The target is a NIF system FeS cluster assembly NifU N-terminal domain-containing protein from Alphaproteobacteria, possibly just one domain of it: MTDLSIYHEKILNLASFNKESNEIIDFHSSCELKNPMCGDQVNVKIFVDQGLIKNISAKVRGCALCEASAGLVVKIFKDKHVPIINFLNEFRHWLNDENSEITSYMPNELEVFLPIKTIKNRHTCVIMPFEAIIKTLDELKMLK

The starting design is a 63-residue minibinder: RLRELWEEFLRADLDRQHRIIEEFFREWERMVRRGEELTDEDWLLISMMDLAQLYVVEALKQR

Predicted starting complex, target first:
Amino acid sequence: MTDLSIYHEKILNLASFNKESNEIIDFHSSCELKNPMCGDQVNVKIFVDQGLIKNISAKVRGCALCEASAGLVVKIFKDKHVPIINFLNEFRHWLNDENSEITSYMPNELEVFLPIKTIKNRHTCVIMPFEAIIKTLDELKMLK
Amino acid sequence: RLRELWEEFLRADLDRQHRIIEEFFREWERMVRRGEELTDEDWLLISMMDLAQLYVVEALKQR
């Protein structure tokens, strides 16, 4: 399926959602990443309580694709039980292989980025917010 | 300079749009490499071109 209007709408809604969200004040771990090639940056903060990610923010200075990815991080991981499977390698592979499908180890919501497979120069900015949350979880020893 | 490329993009046919997209992203990379601070307008233009690129790529595939 390649109806771009549906993907376009979902991407813009995620970006708007994240741009309007507030940065959390109380947190257990944070990670700031910057893309040196394009200048996008994200700062992820998480608050964990009793094995749940109870609060999360992912603030971006960057393009709408990076903003949408950060918004998806917030939506996927809020109230998620830890430990979390580190799916970064599967996500990178999925973006780079036009014939690949989402695996059971990856959040199904990543499919919103299906059209991004063809624009290679934007892969780093959609992956970066997920790298940031994975780094915060690794710091807290909450990855599988 | 990004604004000028965007304005040219809006006036261009499909083949020219494809070439302008390539130049736009090269100029963006040069700006970052030179250490330029990207303004709010720069990020808006980048976001509009990112989304426009999706439609240009799809249109080229259908020819």

The binder's second helix meets the target loop around C38. Its third helix runs across target R61 to L65 and reaches two further patches, L4 to L12 and P115 to R122. Every structure and binding outcome here is a computer prediction, and none comes from an experiment.

## L51->Y

What happens when binder L51, which rests against target H8 and L12, becomes tyrosine? The substitution is predicted to weaken binding, so the start remains the running best. The variant cannot be placed reliably on the target, perhaps because the ring is too bulky for this spot.

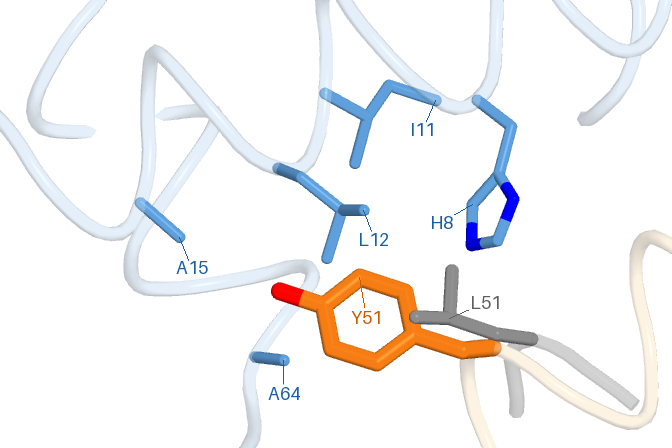
L51->Y near target H8 and L12, with the old side chain in gray, the new one in orange and target residues in blue. Throughout, dashed lines are the polar contacts of just the one model drawn; the text follows the consensus of the predictions, so the two can differ.

## Y55->D

Binder Y55 lies against target L4 and H8 and hydrogen-bonds to H8. How does aspartate compare? It is predicted to strengthen binding, and this variant becomes the running best. D55 keeps the hydrogen bond and gives up the packing, which suggests that a compact carboxylate suits the histidine better than a large ring does.

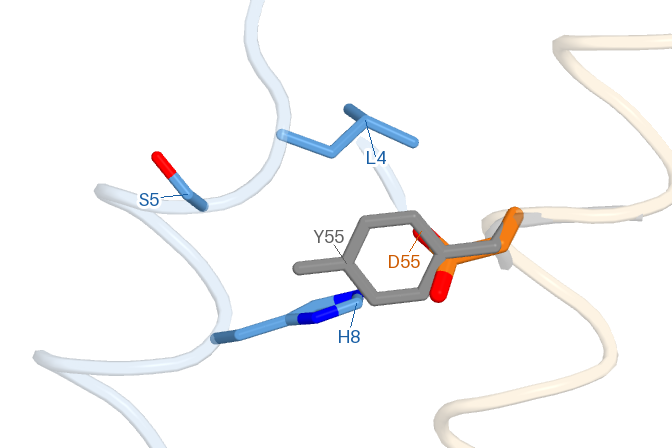
Y55->D beside target L4, S5 and H8.

## W43->V

Binder W43 spreads over target G39, D40, R61, G62 and C63. What does valine do there? Predicted binding weakens sharply, and no dependable pose emerges. A short, branched side chain probably cannot cover the backbone that the glycines leave exposed.

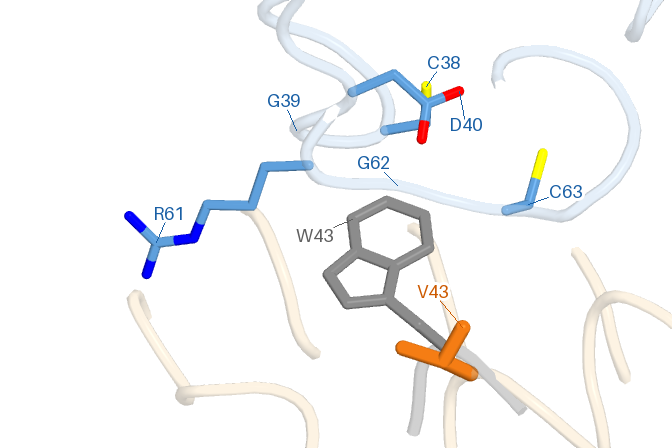
W43->V with target C38 to D40 and R61 to C63.

## L38->I

Binder L38, in a loop, hydrogen-bonds through its backbone to target R61. Does isoleucine change anything? Predicted binding stays about level, and leucine is kept. The backbone bond persists, likely because it needs no particular side chain. Elsewhere, binder D55 loses its hydrogen bond to target H8.

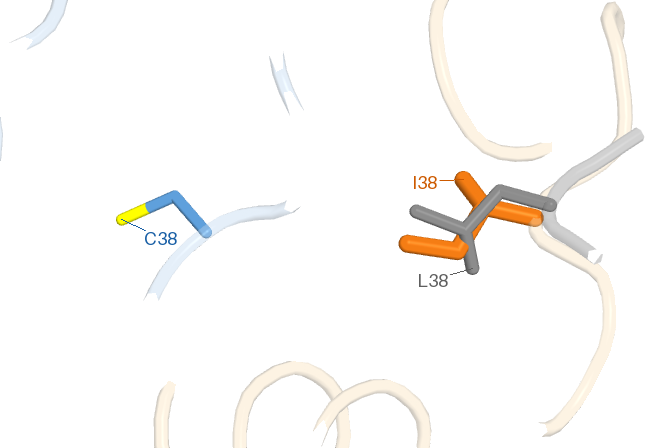
L38->I near target C38.

## E58->R

What if binder E58, which touches target L4, reverses its charge to become arginine? Modelled binding hardly moves, so the running best stands. R58 touches target T2 as well as L4, while the bond from binder D55 to target H8 again drops out. Charge seems to matter little here.

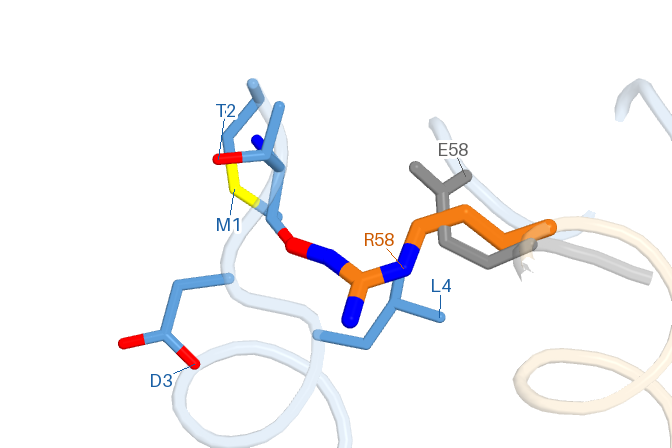
E58->R beside target M1 to L4.

## W43->Y

How does tyrosine fare in place of binder W43, across target G39, D40 and R61 to C63? This substitution is predicted to weaken binding and is set aside. Y43 reaches only R61 and G62, so the likely cost is the surface that a single ring leaves uncovered.

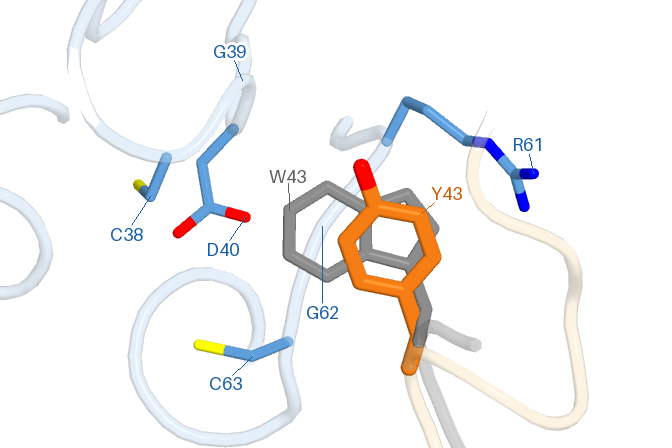
W43->Y against target C38 to D40 and R61 to C63.

## W43->T

And if threonine replaces binder W43 on that same glycine-containing patch? The prediction is much weaker binding, with no trustworthy placement of the binder. Threonine is about the size of valine, and its hydroxyl apparently cannot make up for the missing rings.

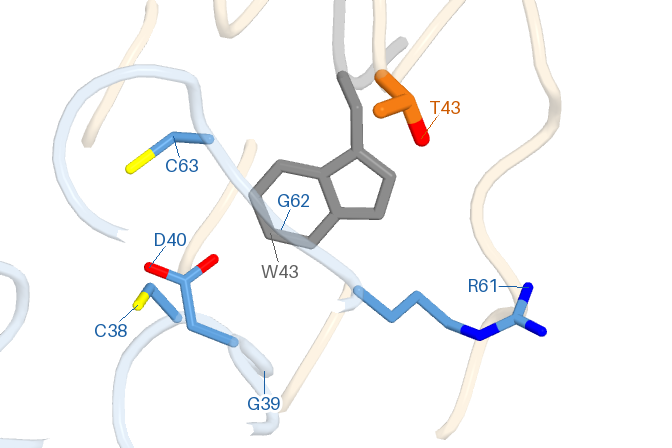
W43->T with target G39, D40 and R61 to C63.

## D55->Q

Binder D55 hydrogen-bonds to target H8. What comes of the longer, neutral glutamine? It is predicted to weaken binding, so aspartate stays. Q55 leans on H8 without the hydrogen bond, and either the lost charge or the added length could be responsible.

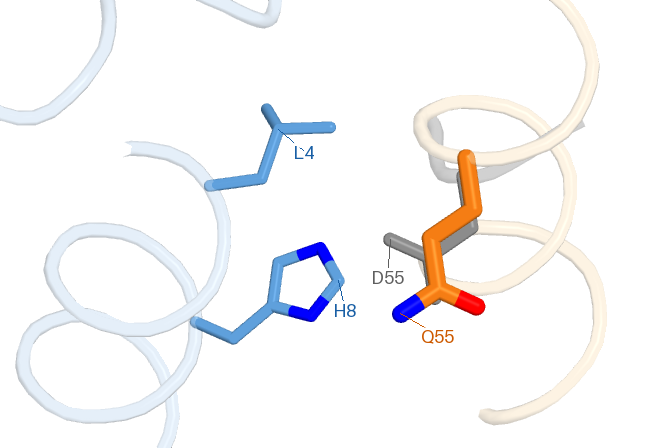
D55->Q beside target L4 and H8.

## D55->H

How does histidine compare with binder D55 as a partner for target H8? Binding is expected to weaken. H55 hydrogen-bonds to H8 and packs against both L4 and H8, much as tyrosine did, so the contacts alone do not explain the result. Aspartate may owe its edge to being the only short, negatively charged residue tried here.

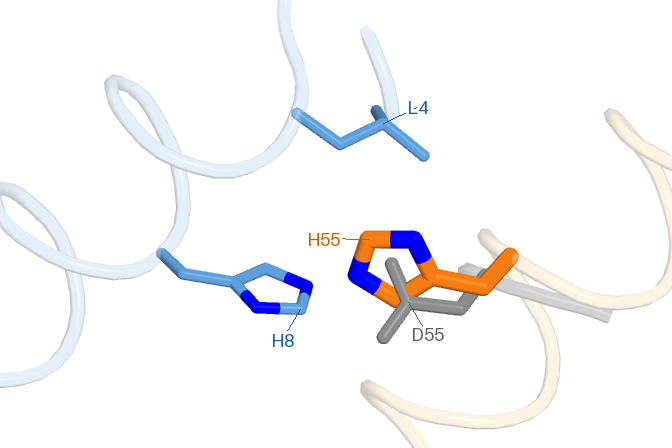
D55->H next to target L4 and H8.

## W43->N

What does asparagine do in place of binder W43, over target G39, D40 and R61 to C63? It is predicted to weaken binding greatly, and the complex becomes too uncertain to read. A small polar amide is probably a poor stand-in for a broad, flat surface.

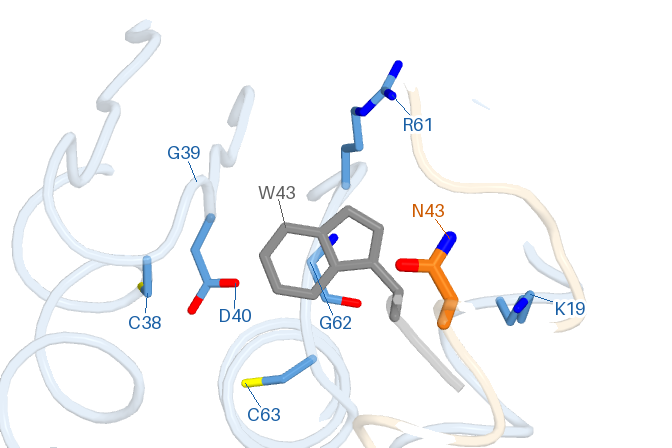
W43->N with target K19, C38 to D40 and R61 to C63.

## V57->D

Binder V57 only grazes target T118 and I119. What follows from putting aspartate there? Computed binding weakens, and valine stays. D57 finds no lasting partner on the target. Binder D55 also loses its bond to target H8, though that happened in earlier variants without evident cost. A charge beside the nonpolar target I119, or aspartate's low helix propensity, may be the better explanation.

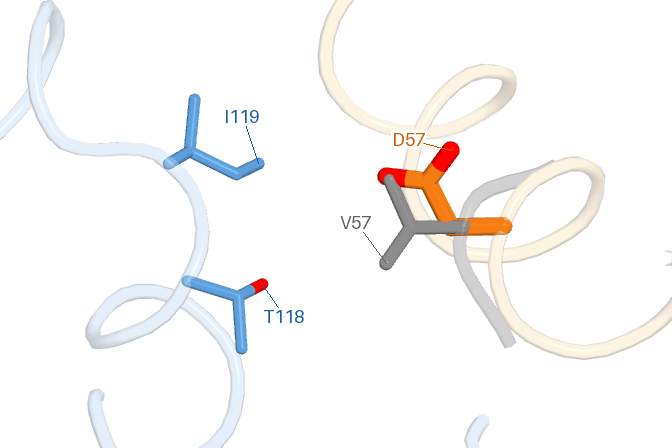
V57->D near target T118 and I119.

## W43->H

Histidine, like tryptophan, has a nitrogen-bearing ring. How does it fare in place of binder W43, on target G39, D40 and R61 to C63? A large weakening of binding is predicted, leaving the running best unchanged.

H43 packs against target R61 and hydrogen-bonds to it and to the G62 backbone. Other binder residues rearrange: W28 shifts onto target G39 and D40 and loses its bond to target C38, while F25 takes up packing on target R122 as W28 and D50 give it up. The new hydrogen bonds apparently do not repay the lost coverage.

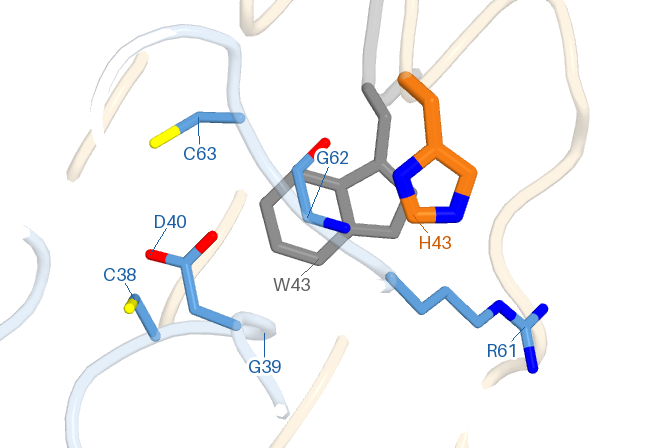
W43->H among target C38 to D40 and R61 to C63.

## D50->E

Binder D50 sits against target L65 and R122 and forms a salt bridge with R122. What does one extra methylene do? Glutamate is predicted to strengthen binding and joins D55 in the running best. E50 keeps those contacts and also touches target C63. Its longer reach probably fills more space while holding the charges together.

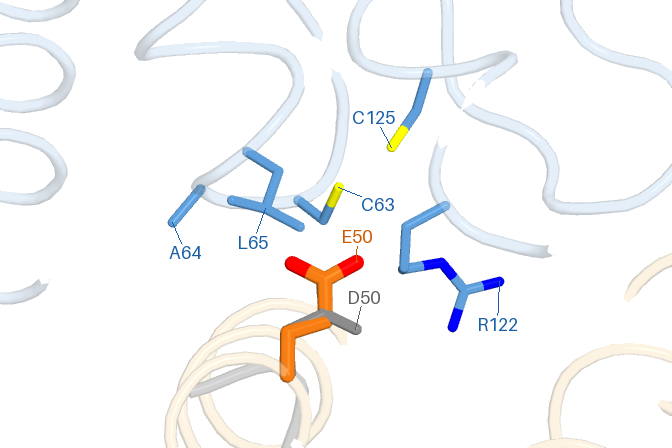
D50->E with target C63, L65 and R122.

## L51->H

In the running best, binder L51 nestles against target H8, I11 and L12, and its backbone hydrogen-bonds to H8. How does histidine do here? Predicted binding weakens severely, so leucine stays. There is no reliable pose to inspect, but together with the tyrosine variant, this suggests that the largely nonpolar patch dislikes rigid rings bearing polar groups.

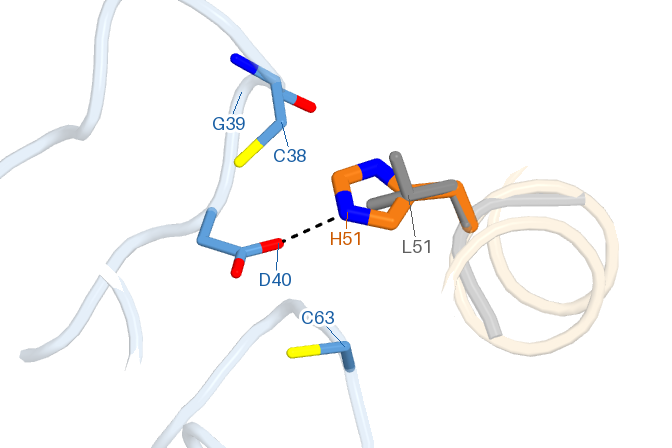
L51->H, with the old binder laid onto the new pose, near target C38, G39, D40 and C63.

## L54->I

What if binder L54, packed against target P115, I116 and I119, becomes its isomer isoleucine? Binding is predicted to stay much the same, and leucine is retained. I54 holds those contacts and adds target L4 and H8 without a clear benefit. Either aliphatic shape seems to serve.

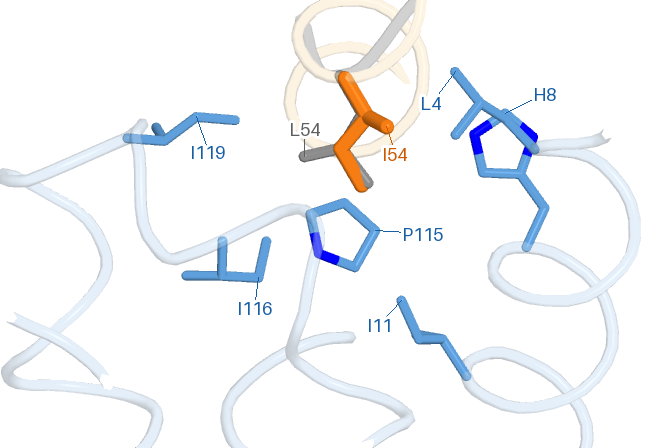
L54->I between target L4 and H8 and target P115, I116 and I119.

## W28->Q

Binder W28, on the second helix, lies against target C38 and R122 and hydrogen-bonds to the C38 backbone. What does glutamine make of this position? It is predicted to strengthen binding greatly, and the variant becomes the running best.

Q28 keeps both interactions with C38 and hydrogen-bonds to R122 instead of packing on it. Binder F25 now touches target R122 and binder E29 touches target M37, while binder L51 slips off target I11. An amide can donate and accept hydrogen bonds at once, which probably lets it bridge the loop and the arginine, and its smaller size may let the helix settle closer.

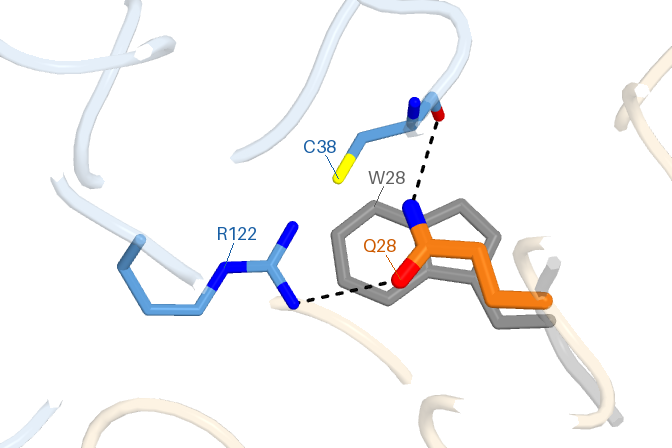
W28->Q with target C38 and R122.

## What this target wants

The best design overall carries W28->Q + D50->E + Y55->D and is predicted to bind far more strongly than the start, with a confidently modelled interface. Its sequence is: RLRELWEEFLRADLDRQHRIIEEFFREQERMVRRGEELTDEDWLLISMMELAQLDVVEALKQR

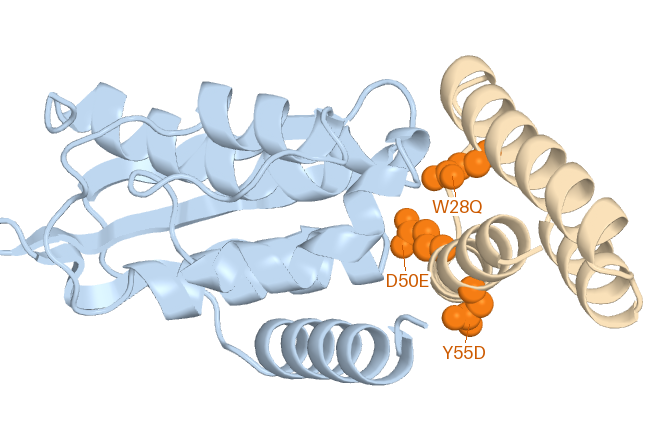
The final complex, with the target in pale blue, the binder in pale orange and the side chains from W28->Q + D50->E + Y55->D as orange spheres.

The predictions favor two hydrophobic anchors on the binder: tryptophan at 43, covering target G39, D40 and R61 to C63, and leucine at 51, against target H8 and L12. At binder position 54, either leucine or isoleucine suits target P115, I116 and I119.

Around these anchors they favor polar side chains of suitable reach: glutamine at 28 to link the target's C38 backbone with R122, glutamate at 50 to pair with that same arginine, and aspartate at 55 facing target H8. The salt bridge from binder D40 to target R61 and the bond from binder S47 to the target A64 backbone remain in the final design, but neither binder residue is varied.

Binder position 38 tolerates isoleucine, and 58 tolerates arginine. The predictions argue against smaller side chains at 43, polar rings at 51, larger neutral residues at 55 and aspartate at 57.